Target, a thioesterase from Fibrobacter: MENNFSFKTRIQVRYAETDAMGVVHHATYPIWFEQARVDFFRAVGAPYDEVEREGFASPVLELNVQYKRPCRFGDFVDVETKLVHEGRCKYKFLYQVTLNGEICTTGYSVHVFTKGGVPTREKPECIKKVEDKIFSD

Starting binder, a 91-residue minibinder: GEIFDFILTTPKGKRLPVRMTLDVVIDKDDNLSINPVFRVEAELDGDDILEVSDFAQRPHAAVTDEYEDLVRKYPSTVTFRIRTDNDPFFN

Here is the predicted structure of the unmutated complex.
């Protein structure tokens, strides 16, 4: 069976996120990606505060943003998020930012779990309960 | 491609050397499209991975500020990466 899970976060572009020409700052997109990760984990029943309560953190090892065309103040954009495996102990979020069905920005982030500040192959129990349903690869 | 070395200072005062490369990719098949590619790499040398991770988005702001004319005109890519090549856990 294919696992094709994805989650969409809708964002209304704020004035503070744009420059004097009304164009979204490049630095805004990583913040939107972070919100999308938070929403993804919440939606799958493994909210980040529960991950942290189990003693885990999930640092970013890599952050890629591909700026294709601008978004502007007044836009409503969707950040679509998918989760894939990245080797033995890493996982990778894939992001697509769309405006009216057209892609304006894409990217990915690569993560590892830590426990006590140290990288680990252990997974939070809340993740293990849902892991069969949340990966797209 | 151009190479730049500089220091990031983390919130706890850790001085983190980073290397940025800038490559300008030209796609001749797509009407000579120009795509600047910025790659920023940090090494962990006994550093707190969580603290370095909190700075992953900073290169994206810095590129916008330093290369405003280029990134406004062309589609571009910015990548921040923590090198793990010398860490046995990841290899």
């Amino acid at each position: 069976m294919e696992n094709n899970f994805s989650f969409k976060t809708r964002i209304q572009v704020r004035y503070a996120e744009t420059d004097a020409m009304g164009v979204v700052h490049h630095a805004t997109y990583p913040i939107w990606f972070e919100q999308a990760r938070v929403d993804f984990f919440r939606a799958v029943g493994a909210p980040y505060d529960e991950v942290e309560r189990e003693g885990f953190a999930s640092p970013v090892l890599e952050l890629n943003v591909q700026y294709k065309r601008p978004c502007r103040f007044g836009d409503f954009v969707d950040v679509e998020t998918k989760l894939v495996h990245e080797g033995r102990c890493k996982y990778k979020f894939l992001y697509q930012v769309t405006l009216n069905g057209e892609i304006c920005t894409t990217g990915y982030s690569v993560h590892v779990f830590t426990k006590g500040g140290v990288p680990t192959r252990e997974k939070p129990e809340c993740i293990k309960k849902v892991e069969d349903k949340i990966f797209s690869d | 491609g151009e190479i730049f070395d500089f220091i990031l200072t983390t919130p706890k005062g850790k001085r983190l050397p980073v290397r940025m490369t800038l490559d300008v990719v030209i796609d001749k098949d797509d009407n000579l499209s120009i795509n600047p590619v910025f790659r920023v790499e940090a090494e962990l040398d006994g550093d707190d991975i969580l603290e370095v991770s909190d700075f992953a988005q900073r290169p994206h702001a810095a590129v916008t500020d330093e290369y405003e004319d280029l990134v406004r005109k062309y589609p571009s890519t910015v990548t921040f990466r923590i090198r793990t090549d010398n860490d046995p856990f990841f290899n």

The site centers on an exposed target strand, L61 to Y67. The binder pairs its fourth strand with it, lays its helix across target P59, P30 and H26, and extends its tail toward target V112 and P119. All structures and binding outcomes here come from computation, not experiment. Each variant is built on the baseline, the best design so far, and mutations always refer to the binder.

The first variant combines D48E, H60F and V71I in the helix. D48 has no stable contact, H60 rests against target P30, L63, V65 and Y67, and V71 meets target H26. The variant is annotated as strongly affinity-lowering in the prediction. F60 trades target Y67 for A27 and I71 adds Y67, but the binder shifts, and its L50 and S53 leave target P59. The contacts do not reveal which mutation causes the shift.

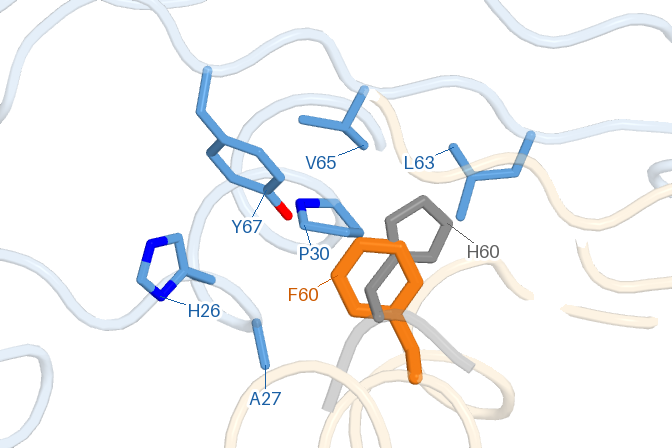
H60F beside target P30, L63, V65 and Y67, with the old side chain gray, the new one orange and the target blue. These views use one predicted model apiece and draw its polar contacts as dashes; the discussion ignores those that don't recur across predictions.

Next come T79R, F80R and F90L. T79 hydrogen-bonds to target N64, F80 pairs with the target L63 backbone, and F90 nestles among target L61, C89, K90, V112 and P119. Once these are made, the binder is predicted to grip far more loosely. It has no reliable placement; adjacent arginines may disturb the strand, and leucine may underfill the tail's pocket.

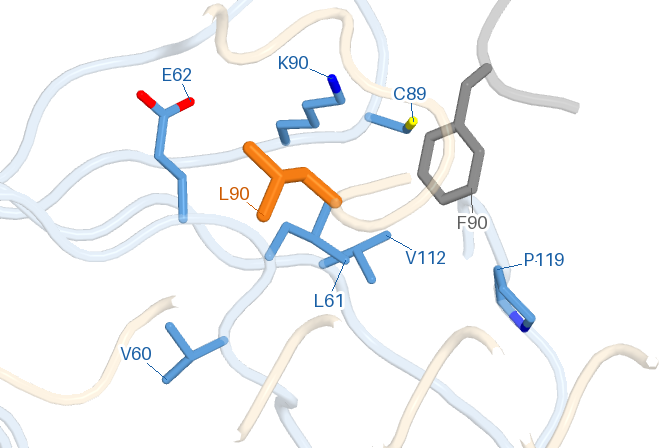
F90L overlaid on the earlier pose, near target L61, V112 and P119.

S76N, R81E and F89A alter a backbone partner of target Y67, a neighbor of target E62, and a ring lying along target P119 to R121, respectively. Engineered into the baseline, they greatly loosen predicted binding. The binder's position becomes uncertain. Plausibly E81 repels target E62, while alanine gives up the ring's surface.

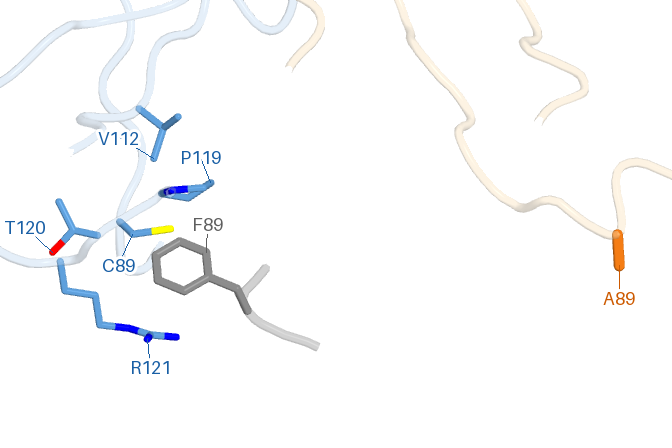
F89A overlaid on the earlier pose, near target P119, T120 and R121.

In A56Y, I82V and F90M, the old A56 touches target V60 and L63, I82 pairs with target L61, and F90 occupies its pocket. This variant is predicted to lower affinity sharply. No dependable complex emerges. Tyrosine may crowd a space suited to alanine, while the other mutations trim nonpolar bulk near target L61.

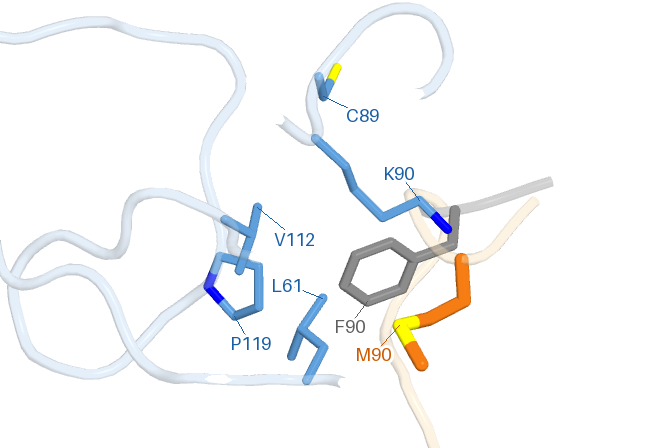
F90M with target L61, C89, K90, V112 and P119.

P75I, T77N and R81N replace residues touching target K68, Q66 and E62, respectively. With these in place, the modelled grip is much weaker. Docking is unresolved, perhaps because asparagine favors strands less than threonine does, or because proline shapes the strand's entrance.

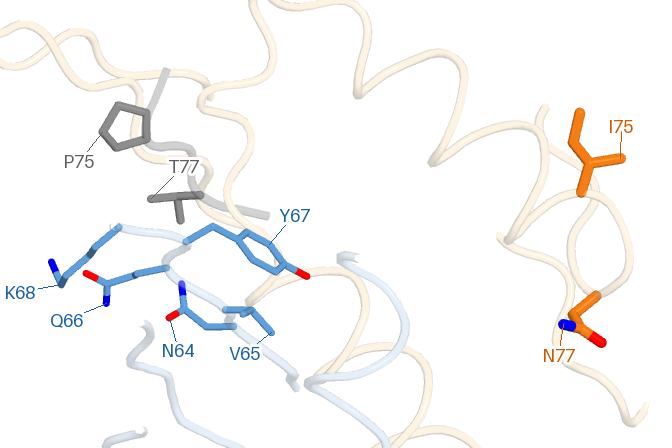
T77N and P75I overlaid on the earlier pose, along target N64 to K68.

H60F and V71I return, now with D65R. H60 sits by target P30 and L63, V71 by target H26, and D65 has no lasting contact. Together they tighten predicted binding and become the baseline. F60 keeps the nonpolar patch, I71 reaches target Y67, binder R81 forms a salt bridge with target E62, and binder G46 bonds to the target G117 backbone. Greasier side chains probably suit this surface. Yet only positions 48 and 65 distinguish this from the first variant, and neither holds a target contact, so the reversal is unexplained.

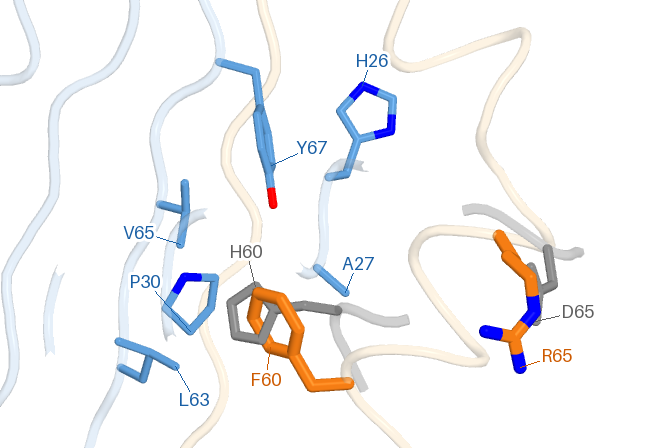
H60F and D65R, with target P30, L63, V65 and Y67.

P75I, V78L and I82E follow. P75 grazes target Y67, while V78 and I82 pair with target V65 and L61. The computed annotation is strongly affinity-lowering. No trustworthy arrangement is found; a charge against target L61 is likely costly, and both strand mutations remove the beta-branching that favors sheets.

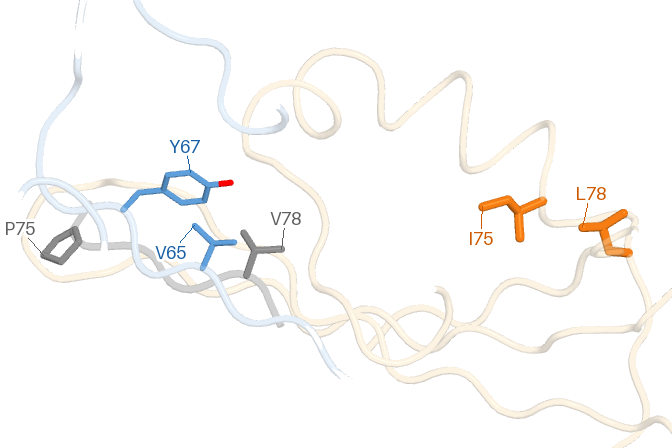
V78L and P75I overlaid on the earlier pose, near target V65 and Y67.

With L44Y, D45W and T77V, the old loop residues only brush the target around P119, and T77 touches target Q66. Once these are made, the binder is expected to hold more loosely. V77 keeps its contact, but the aromatics gain nothing, and binder G46 loses its bond to target G117. Bulk may distort this loop.

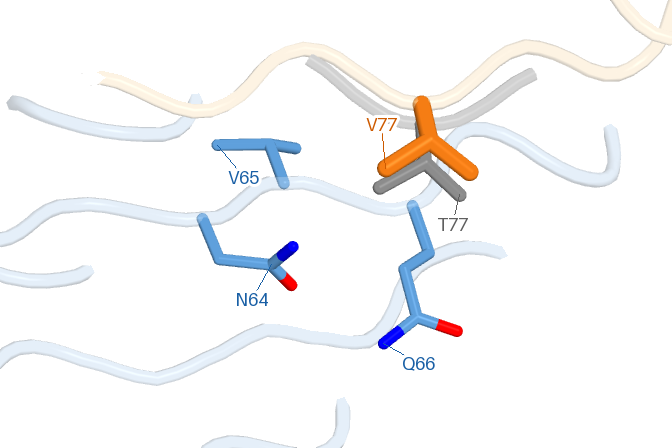
T77V beside target N64, V65 and Q66.

Of the residues changed by P36L, I49L and D54S, only I49 steadily contacts the target, at P59. These mutations tighten modelled binding and are carried forward. L49 spans target P59 and L61, binder R72 reaches target H26, and binder F90 gains a backbone bond to target R88. Leucine's shape may fit better, although L36 and S54, still without contacts, could help indirectly.

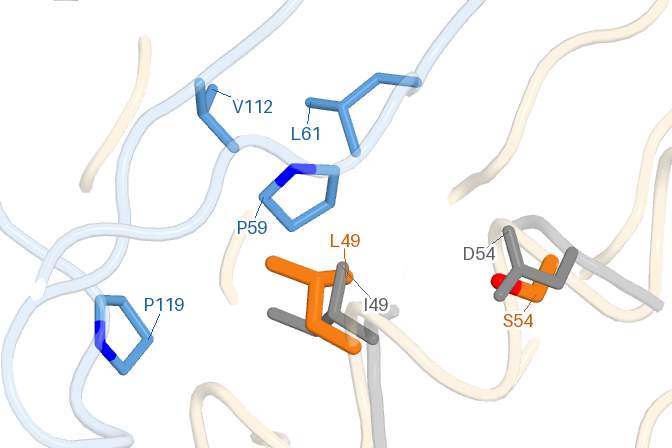
I49L and D54S, with target P59, L61, V112 and P119.

Next are L49Q, F60Y and F89P. L49 covers target P59 and L61, F60 covers target P30 and L63, and F89 lines target P119 to R121. The variant is predicted to be affinity-lowering. Q49 keeps its neighbors, Y60 exchanges target L63 for a hydrogen bond to Y67, and P89 touches only target C89. Proline lacks a backbone NH, which may explain the lost bond to target R121.

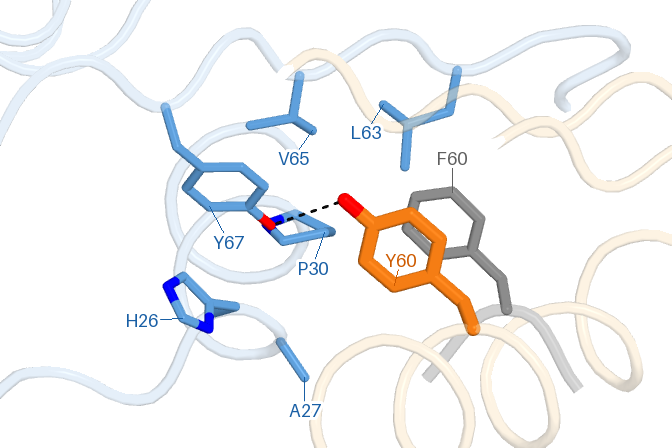
F60Y among target P30, L63 and Y67.

L49N, E68L and F80D change the leucine over target P59 and L61, a hydrogen-bond partner of target H26, and a ring against target E62 and L63. The resulting grip is predicted to be far looser. The model cannot place the binder with confidence. Aspartate beside target E62 and L63 plausibly brings both repulsion and poor packing.

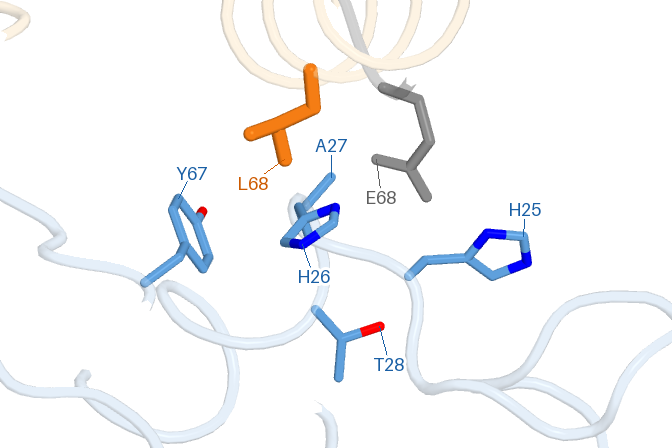
E68L overlaid on the earlier pose, near target H26 and Y67.

In L44W, L50M and S76I, L44 skims target P119, L50 touches target P59, and S76 pairs with target Y67. These greatly loosen computed binding. M50 adds target A57 and I76 leans against target Y67, but W44 finds no stable partner, and bonds to target G117, R88 and K90 disappear. Local gains apparently cannot offset losses at the loop and tail.

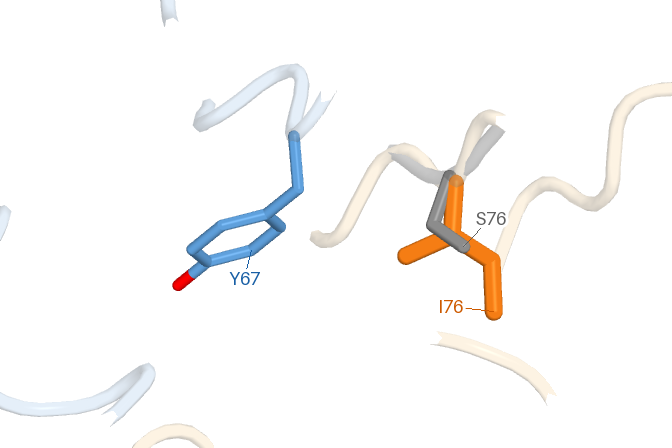
S76I beside target Y67.

V78P, F90L and N91G affect the partner of target V65, the pocket-filling ring, and the terminal residue bonded to target R88 and K90. The prediction marks this variant as strongly affinity-lowering. P78 retains its contacts, but L90 merely grazes target K90 and G91 lets go, suggesting that tail anchoring is the main loss.

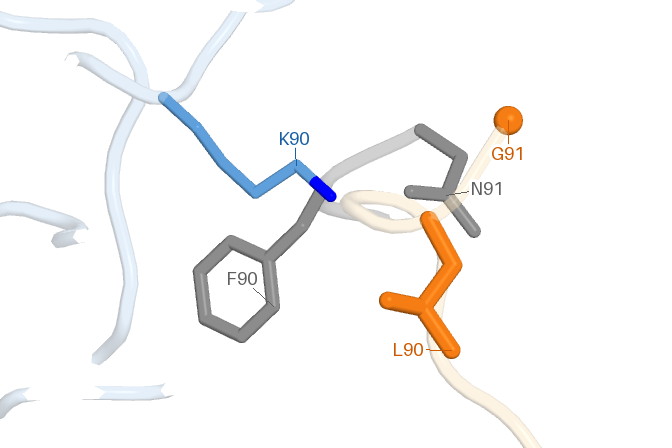
F90L and N91G near target K90, with the old binder overlaid on the new pose.

For S53G, I71F and F90Y, S53 bonds to the target V60 backbone, I71 touches target H26 and Y67, and F90 sits in its pocket. Once these are made, the predicted grip is looser. F71 keeps both neighbors, but G53 loses the hydrogen bond and Y90 leaves the pocket, which may have no room for a hydroxyl.

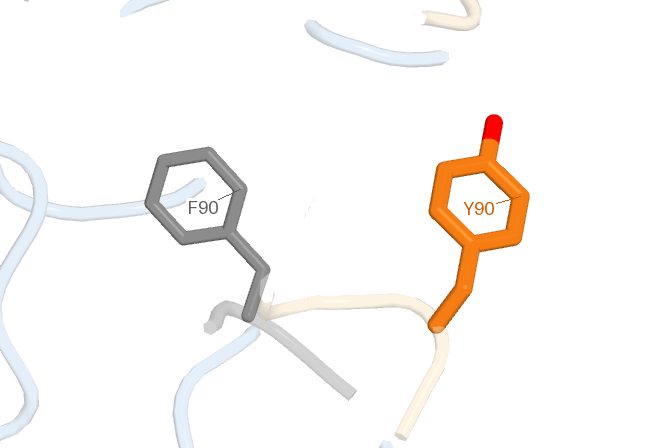
F90Y with the old binder overlaid on the new pose and no target residue close enough to draw.

E68Q, I71Q and R72T all replace neighbors of target H26; R72 also forms a salt bridge with target D19. They roughly preserve predicted binding, and the baseline stays. The salt bridge goes and Q68 only brushes target D19, but Q71 hydrogen-bonds to target H26, possibly compensating.

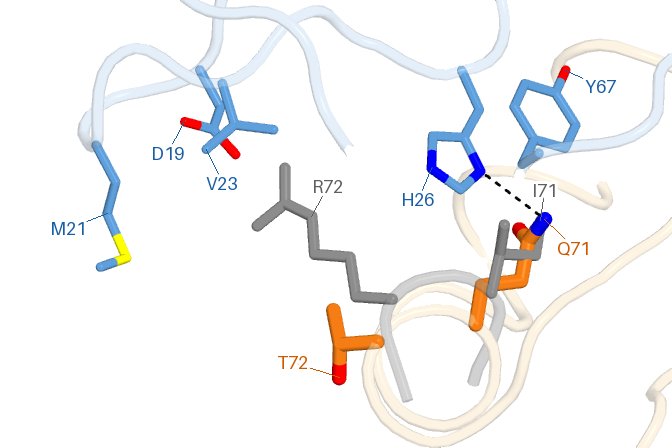
I71Q and R72T near target D19, H26 and Y67.

R72L, S76L and R81Y replace the salt-bridge partners of target D19 and E62 and the backbone partner of target Y67. The variant is annotated as strongly lowering predicted affinity. L76 gains side-chain contact with target Y67, but both bridges vanish and binder F90 loses its bond to target R88. Since the D19 bridge was expendable in the previous variant, position 76 or 81 seems likelier to be responsible.

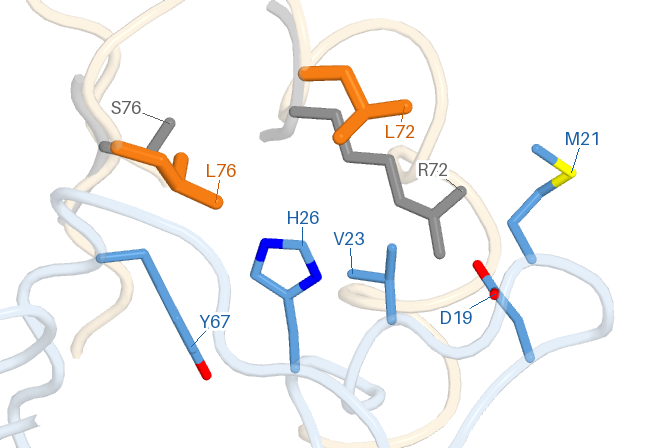
S76L and R72L near target D19, H26 and Y67.

The best design carries P36L, I49L, D54S, H60F, D65R and V71I, and is predicted, with a confidently modelled interface, to bind far better than the start.

Final sequence: GEIFDFILTTPKGKRLPVRMTLDVVIDKDDNLSINLVFRVEAELDGDDLLEVSSFAQRPFAAVTREYEDLIRKYPSTVTFRIRTDNDPFFN

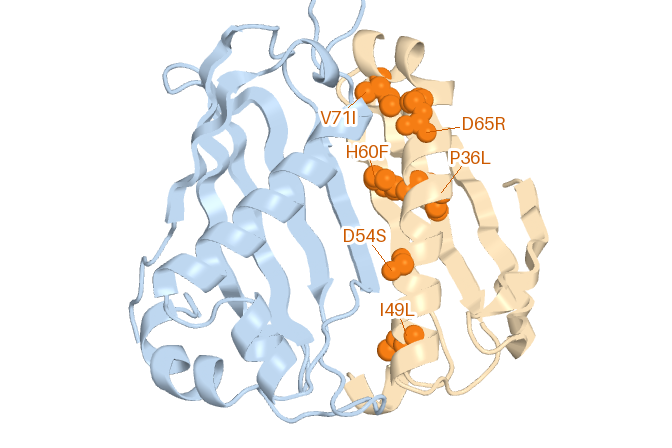
The final complex, with the target pale blue, the binder pale orange and mutated side chains as orange spheres.

Because mutations came in groups, the preferences at single positions remain inferences. The predictions favor a binder strand, S76 to I82, paired with target L61 to Y67, with small serine at 76, nonpolar residues at 78, 80 and 82, and R81 facing target E62. On the helix they favor leucine at 49 over target P59 and L61, serine at 53 bonding to target V60, and phenylalanine at 60 against target P30 and L63. Binder positions 68, 71 and 72, around target H26, tolerate neutral polar side chains.

In the tail, the predictions favor phenylalanine at both 89 and 90, on either side of the contacts around target P119, with N91 bonding to target R88 and K90. They argue against acidic residues at binder positions 80 to 82, bulky aromatics at 44 and 45, and replacing either tail ring.